A lone phenylalanine, set on a strand among the site's helices and loops, was the most distinctive residue of the binding surface on this target, a bacterial ParB/Sulfiredoxin domain-containing protein.

Target sequence: MSEADVLLGKVVLDIHRKRRRSHFVSVPLFSLKQIHPINRDNSVAATEKRIAVLKEHGQAIAQAGHLDRAGLNRYLPSVSAVKVVADGNGNYIAFEGNGRLVALQNVFTPVDNINVEVEEYLFSDSATILRRINRVRALHNLRPEEDMPR

The starting design, a 73-residue minibinder: SEIKEAFERYKEASPEDQKKIIKMMSEVLGMKDEEIKKILSNPEDLLKLSKSKYSKDVAYLARWVARWLGEGI

Here is the predicted structure of the unmutated complex.
């Protein structure tokens, strides 16, 4: 159990405890960023299956230009929405749905102009939440490559 | 509910993943492994605690960790 994994658990619990409310928004696929890597065998295997499904349906998704909740459930079924925190710079960090996010960003590119419906969590003190998220991302070596182009 | 999902995901997890869930929760919550294991292994105890802030935190974290380990949440 790494320091990064323990901090990730603490941050997601903090998000759960401190949420004021949430709402659904449609955001550009490439404005989404991971909070943690997909590097466990089961998670890698699940993500590979998701990639295969997306490649099979990729033209239909790209022609629609969006994945609302129904589209996500159709192609990438899950019991929960992709859940995010806005970073204040036009990006959104996913604390739930990272496997789906990796699969989507593997198959599509920014010029596809795909929007994704996500559940955004809102806080009284967003700055504190974001500092902790960014620390987790840094410990997982995500910030330098994941933050471009900023 | 998060409590029902937490119980189901813990029960369906492999023995190795159950140990990882308990260990991660112990380090995050500052609780002993045996306390977490008892709560997650007994659905009636988990349901009795459902209205306390404590049991809601345990249920949320168990669900989240189980999904993180198994499905790439």

Every structure and binding verdict here came from prediction, not measurement. Each round mutated the best design so far, called the reference, and was judged against it.

## Round 1: W64F

Binder Trp64, on helix 5, lay against target Leu8 and Val12 and hydrogen-bonded to the backbone of Phe95. With W64F made, binding was predicted to be poorer, and the starting design stayed. Phenylalanine kept both hydrophobic contacts but had no ring NH to donate, and in this background the lost hydrogen bond probably mattered.

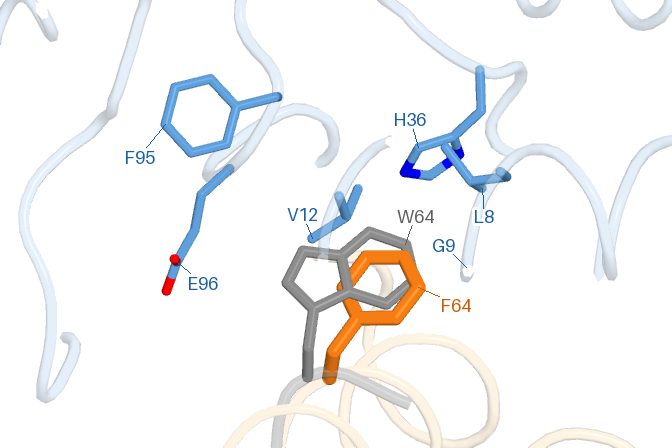
W64F, with the old side chain in gray, the new one in orange, and target residues including Leu8, Val12 and Phe95 in blue. Dashes in these pictures mark polar contacts in a single prediction; some don't hold up in repeat predictions, and the text doesn't count them.

## Round 2: Y60D

One turn earlier, binder Tyr60 rested on target Val12 and His16. Carrying Y60D, the modelled complex appeared less stable than the reference, and the mutation was dropped. Aspartate reached only His16. Contacts formed elsewhere, from binder Glu5 to target Val79 and binder Met24 to target Asp5, but apparently did not make up for taking the ring off Val12.

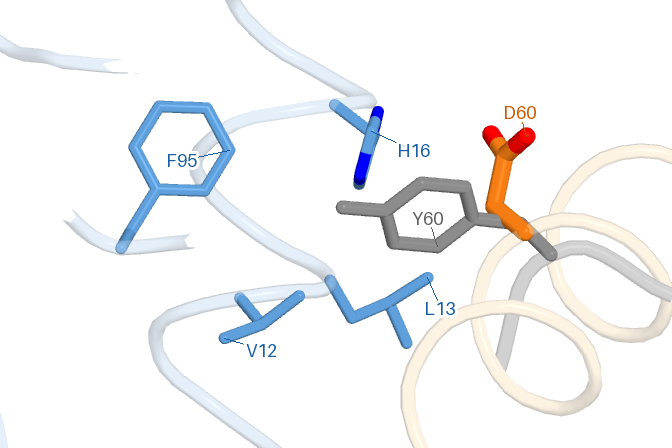
Y60D beside target Val12, Leu13, His16 and Phe95.

## Round 3: A62S, R63N, R67K and I73T

On binder helix 5, Ala62 had no lasting partner, while Arg63 and Arg67 both formed salt bridges with target Glu96 and sat near target Lys83 and Arg100, respectively. Arg67 also hydrogen-bonded to target Ser78 and Ser80. The binder's terminal Ile73 leaned on Glu96 and bonded through its backbone to target His36 and Asn98.

In prediction, the set seemed to help binding, and it became the reference. Lys67 kept the salt bridge, Thr73 kept the Glu96 contact and a backbone bond to Asn98, and Ser62 and Asn63 engaged nothing consistently. Less crowding of positive charges may have helped, though no single mutation could be credited.

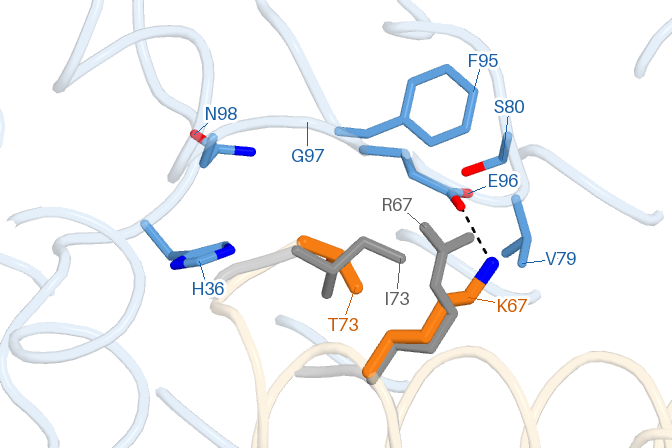
I73T and R67K with target His36, Ser80, Glu96 and Asn98.

## Round 4: E5L, E27V, D57E and L69E

Binder Glu5, on helix 1, grazed target Val79, and binder Glu27, on helix 2, met target Val6. On helix 5, Asp57 touched target Leu13 and paired with Arg17, while Leu69 held target Arg40 by packing and a backbone hydrogen bond. With these mutations made, binding was expected to be far poorer, and they were discarded. The binder could not be placed reliably, so no contacts pointed to a cause.

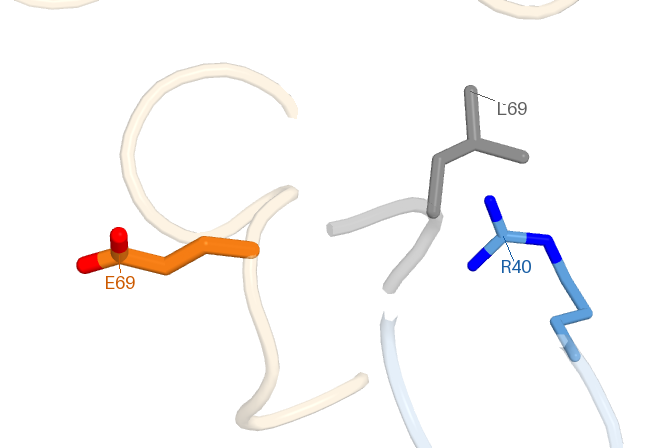
L69E near target Arg40, with the variant overlaid on the earlier design's pose.

## Round 5: W64V

Binder Trp64 still spanned target Leu8, Val12 and the Phe95 backbone. Carrying W64V, the computed complex appeared much less stable than the reference, so tryptophan stayed. No dependable binding arrangement emerged. Valine was probably too short to cover this hydrophobic patch as an aromatic ring could, and its branched side chain suits helices poorly.

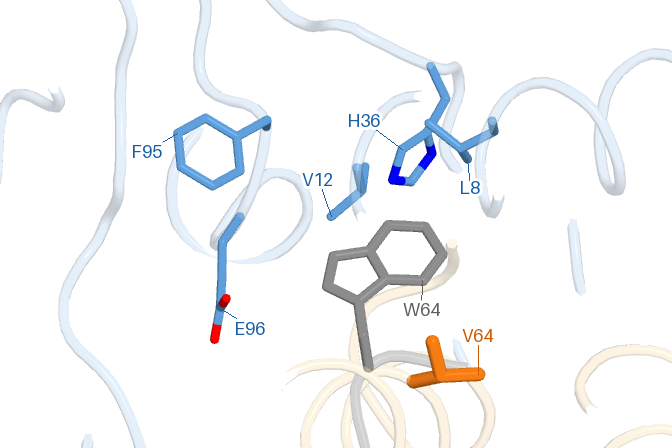
W64V among target Leu8, Val12, His36 and Phe95.

## Round 6: E27I

Binder Glu27 lay against target Val6. E27I seemed to hurt predicted binding badly and was rejected. The model left the binder's position uncertain. Although a hydrophobic residue might look suited to Val6, target Lys10 was also close and may have favored an acid. That reading fit the loss in round 4, which included valine here.

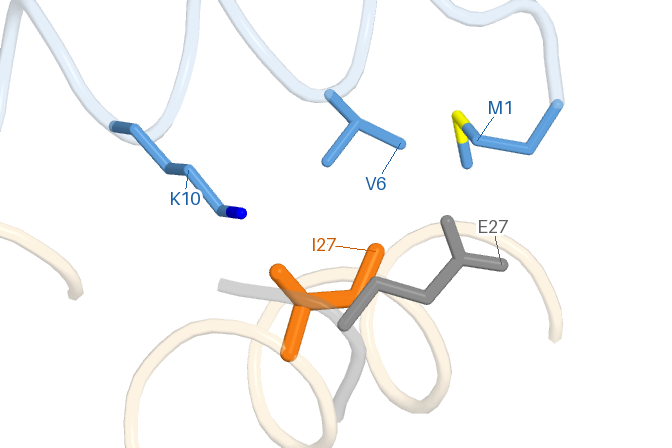
E27I superimposed on the earlier design's pose, with target Met1, Val6 and Lys10.

## Round 7: L29A

Binder Leu29, on helix 2, only brushed target Leu13 and Arg17. With L29A made, binding was predicted to be comparable, and the reference was unchanged. Alanine made no persistent contact, binder Tyr60 left target Leu13, and binder Trp68 lost its backbone bond to target Arg40. The leucine was apparently peripheral to the interface.

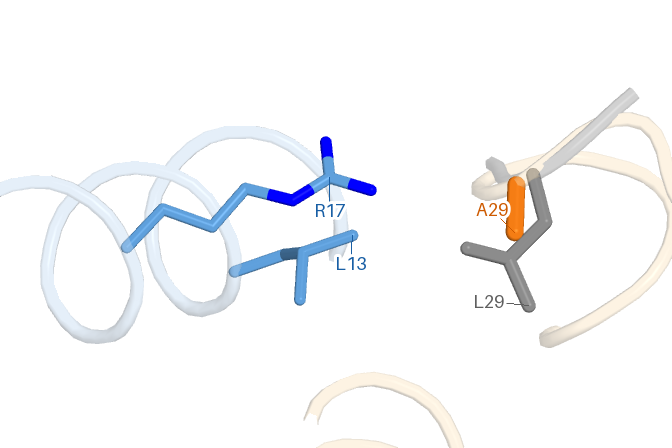
L29A opposite target Leu13 and Arg17.

## Round 8: K23Y, W68H, L69E and G70L

Binder Lys23, on helix 2, touched target Met1. At the end of helix 5, Trp68 sat against target Asp5, Leu8 and His36, Leu69 lay on target Arg40, and both made backbone bonds to that arginine. Binder Gly70, in the following loop, skimmed target Arg40, Asn42 and Ser43.

Carrying these mutations, the modelled complex appeared far less stable, and none was kept. It had no trustworthy geometry to inspect. Changing consecutive interface residues may have disrupted the helix end, but their effects could not be separated.

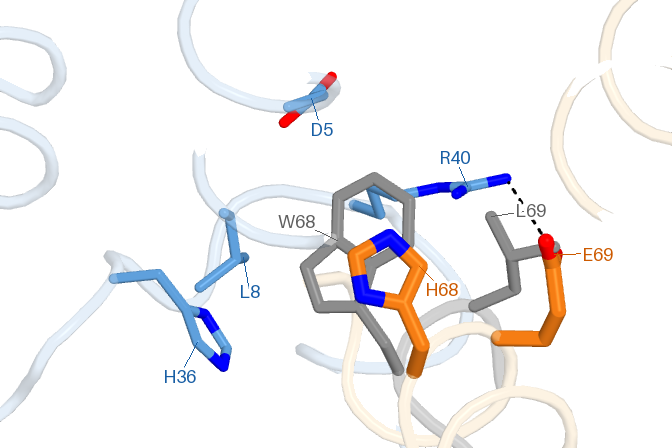
W68H and L69E with target Asp5, Leu8, His36 and Arg40.

## Round 9: K23W, Y60Q, G70T and T73N

Binder Lys23 met target Met1, and binder Tyr60 covered target Val12, Leu13 and His16. In the binder's tail, Gly70 lightly touched target Arg40, Asn42 and Ser43, while Thr73 engaged target Glu96 and the Asn98 backbone. The combination seemed binding-neutral in prediction and was not adopted.

Gln60 retained only His16, and Thr70 grazed target Asn42, Ser43 and Ala46. Trp23 added target Val6, Asn73 added a backbone bond to target Gly97, and binder Leu61 reached target Gly9. Gains and losses may have cancelled.

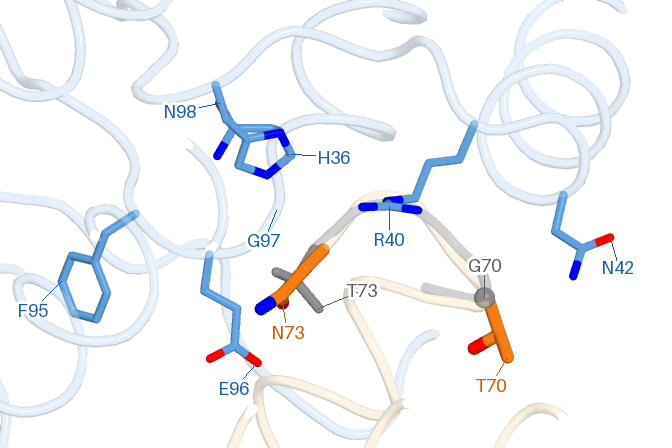
T73N and G70T near target Arg40, Asn42, Glu96, Gly97 and Asn98.

## Round 10: L69K

Binder Leu69 rested on target Arg40 and bonded to it through the backbone. With L69K made, binding was expected to be much poorer, so leucine remained. The prediction did not settle on a placement. Lysine may have been repelled by Arg40, but the variants with glutamate here had also fared badly, suggesting that losing leucine itself mattered.

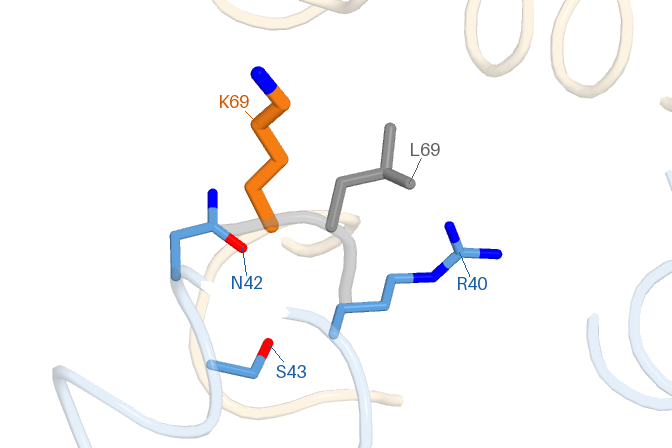
L69K beside target Arg40, Asn42 and Ser43.

## Round 11: W64F

This mutation returned on a reference containing the round 3 changes, where binder Trp64 still contacted target Leu8, Val12 and the Phe95 backbone. Carrying W64F, the computed complex appeared more stable, and it became the reference.

Phe64 lay across target Leu8, Gly9 and Val12, and the binder shifted. Its Lys23 and Met24 left target Met1, Met24 also left target Asp5, and its Lys20 reached target Ser2 and formed a salt bridge with Asp5. The round 3 changes perhaps allowed a pose in which the smaller ring fitted without the hydrogen bond, reversing the result of round 1.

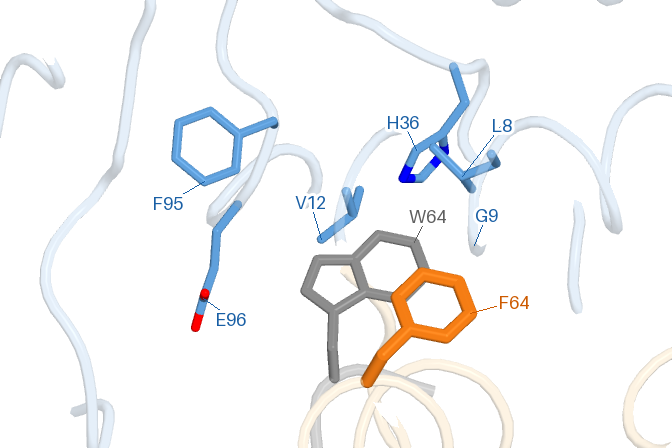
W64F with target Leu8, Gly9, Val12 and Phe95.

## Round 12: N63R

Binder Asn63 had no regular partner on the target. Restoring arginine seemed neutral for predicted binding, and asparagine stayed. Arg63 did not recover its original salt bridge to target Glu96 or find another lasting contact, so the position probably contributed little in this pose.

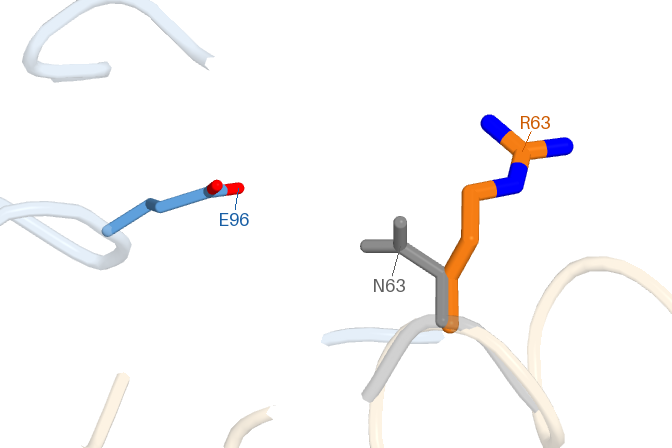
N63R and target Glu96.

## Round 13: K20I

Binder Lys20, on helix 2, touched target Ser2 and paired with Asp5, but also sat near the positive target Arg40. With K20I made, binding was predicted to be better, and the variant became the reference. Isoleucine kept only the Ser2 contact. Relief from repulsion by Arg40 plausibly outweighed the lost salt bridge.

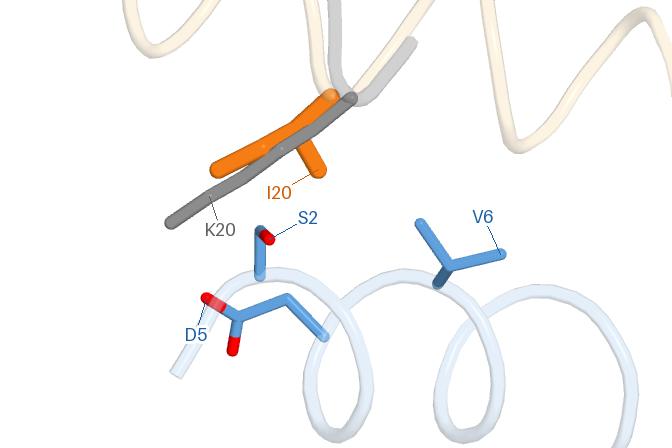
K20I facing target Ser2, Asp5 and Val6.

## Round 14: W68K

Binder Trp68 now lay against target Asp5 and Arg40, with a backbone bond to the latter. Carrying W68K, the modelled complex appeared far less stable, and the mutation was set aside. No reliable docking was found. Lysine probably lacked the broad surface of the ring, and it would have brought positive charge close to Arg40.

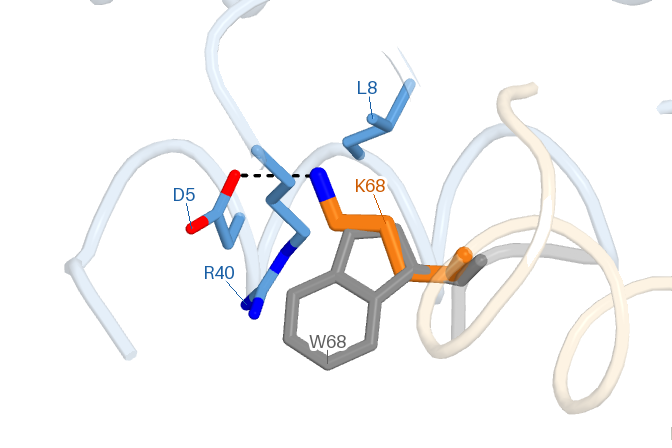
W68K near target Asp5, Leu8 and Arg40.

## Round 15: G70T

Binder Gly70 made only glancing contact with target Asn42 and Ser43. On its own, G70T seemed to hurt predicted binding severely, so glycine was retained. Threonine grazed the same residues, but binder Glu71 lost target Ser43 and Ala46, and binder Leu61 lost target Leu13. Glycine may have allowed a bend that seated the tail in this pose. Threonine had been tolerated in round 9, but with companion mutations and an earlier reference.

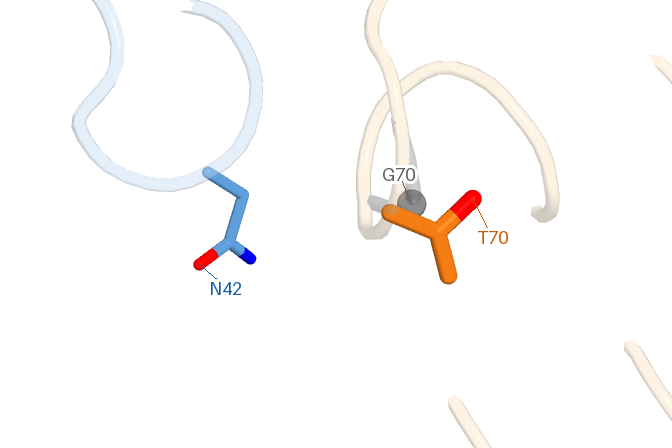
G70T next to target Asn42.

## Round 16: I20K, S62I, K67R and W68Y

In the binder, Ile20 touched target Ser2, Ser62 had no consistent partner, Lys67 paired with target Glu96, and Trp68 covered target Asp5 and Arg40. With these mutations made, binding was expected to be far poorer, and the reference stood.

The binder moved, with helix 2 gaining contacts to target Met1 while losing others to Val6 and Gly9, and binder Asp17 lost its salt bridge to Arg40. Lys20 merely brushed Met1, and Ile62 stayed unengaged. Tyr68 hydrogen-bonded to Asp5 and Arg40, while Arg67 kept Glu96 and bonded to target Ser78 and Ser80 but approached Arg100. The shift and the charge repulsion may have outweighed the new bonds, though no one mutation could be blamed.

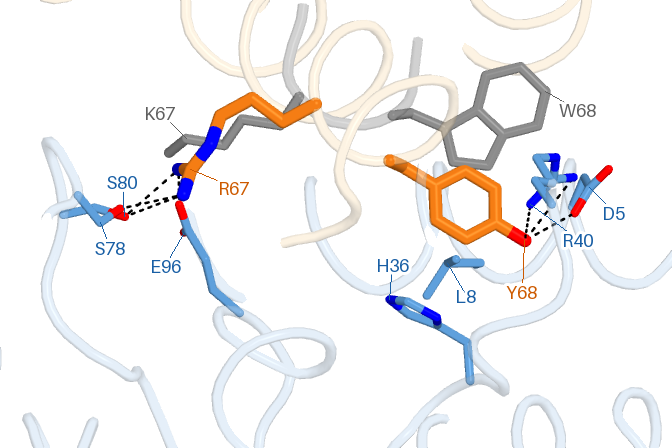
W68Y and K67R with target Asp5, Arg40, Ser78, Ser80 and Glu96.

## Round 17: L69A

Binder Leu69 now made a backbone hydrogen bond to target Asn42. Carrying L69A, the computed complex appeared much less stable, and leucine was kept. Alanine preserved that bond. Binder Thr73 traded a backbone bond to target Gly97 for one to His36, and binder Ile20 gained target Asp5. These small changes did not explain so large a loss.

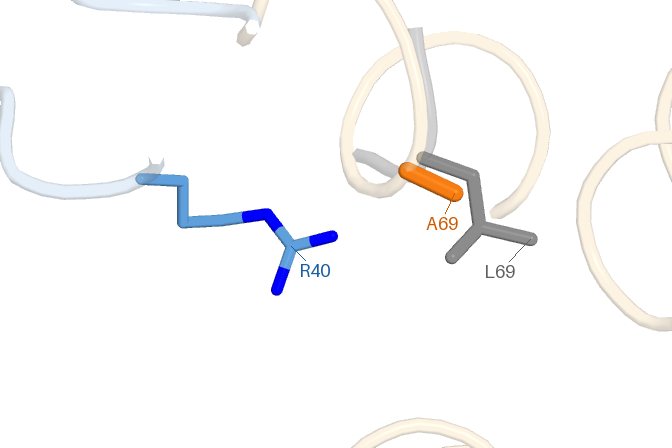
L69A alongside target Arg40.

## Round 18: T73V

Binder Thr73 hydrogen-bonded to target His36 and, through its backbone, to Gly97 and Asn98. T73V seemed to hurt predicted binding greatly and was not taken up. Valine kept the backbone pairing but lost the His36 bond, and binder Ile20 left target Ser2. Since valine is shaped much like threonine, the missing hydroxyl was the likeliest cause.

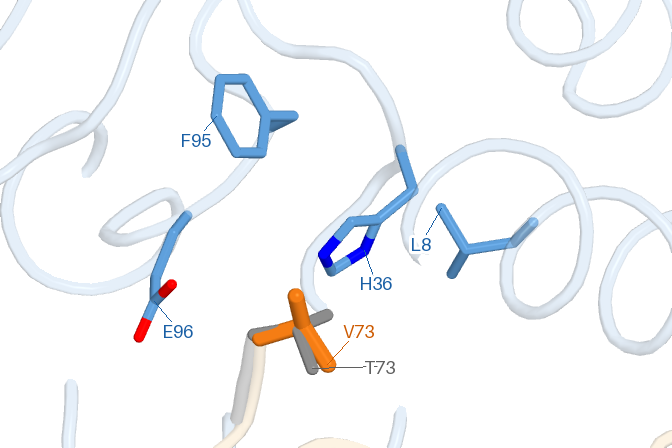
T73V among target Leu8, His36, Phe95 and Glu96.

## The resulting design

The best design came from round 13 and carried K20I, A62S, R63N, W64F, R67K and I73T. It was predicted to bind far better than the start, with a confidently modelled interface.

Final sequence: SEIKEAFERYKEASPEDQKIIIKMMSEVLGMKDEEIKKILSNPEDLLKLSKSKYSKDVAYLSNFVAKWLGEGT

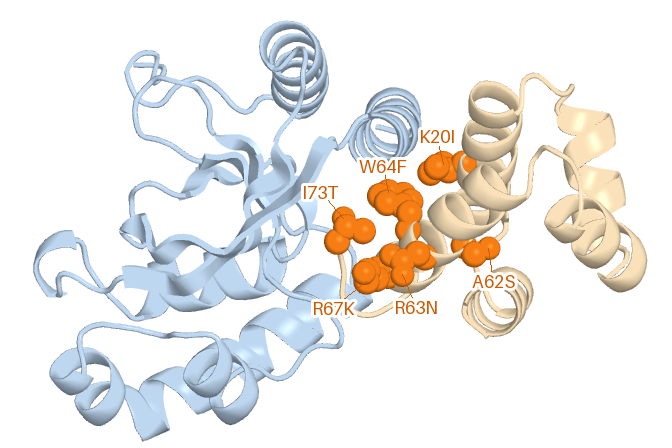
The whole final complex, with the target in pale blue, the binder in pale orange and side chains that differ from the start as orange spheres.

The predictions favored aromatic cover for the target's first helix, with binder Phe64 over target Leu8, Gly9 and Val12, and binder Tyr60 on target Leu13 and His16. Whether phenylalanine or tryptophan suited position 64 depended on the background. They also favored tryptophan at binder position 68, against target Asp5 and Arg40, followed by Leu69, a flexible Gly70 and a polar residue at 73, where threonine bonded to target His36 and the backbone paired with Gly97 and Asn98.

Around this core, the models favored complementary charges. Binder Asp17, Glu27, Asp57 and Glu71 met target Arg40, Lys10, Arg17 and Arg50, respectively, and binder Lys67 met target Glu96, while uncharged isoleucine suited position 20. The predictions argued against lysine near target Arg40 and, in the binder, against isoleucine at 27, aspartate at 60, valine at 64 or 73, and every replacement tried for Leu69.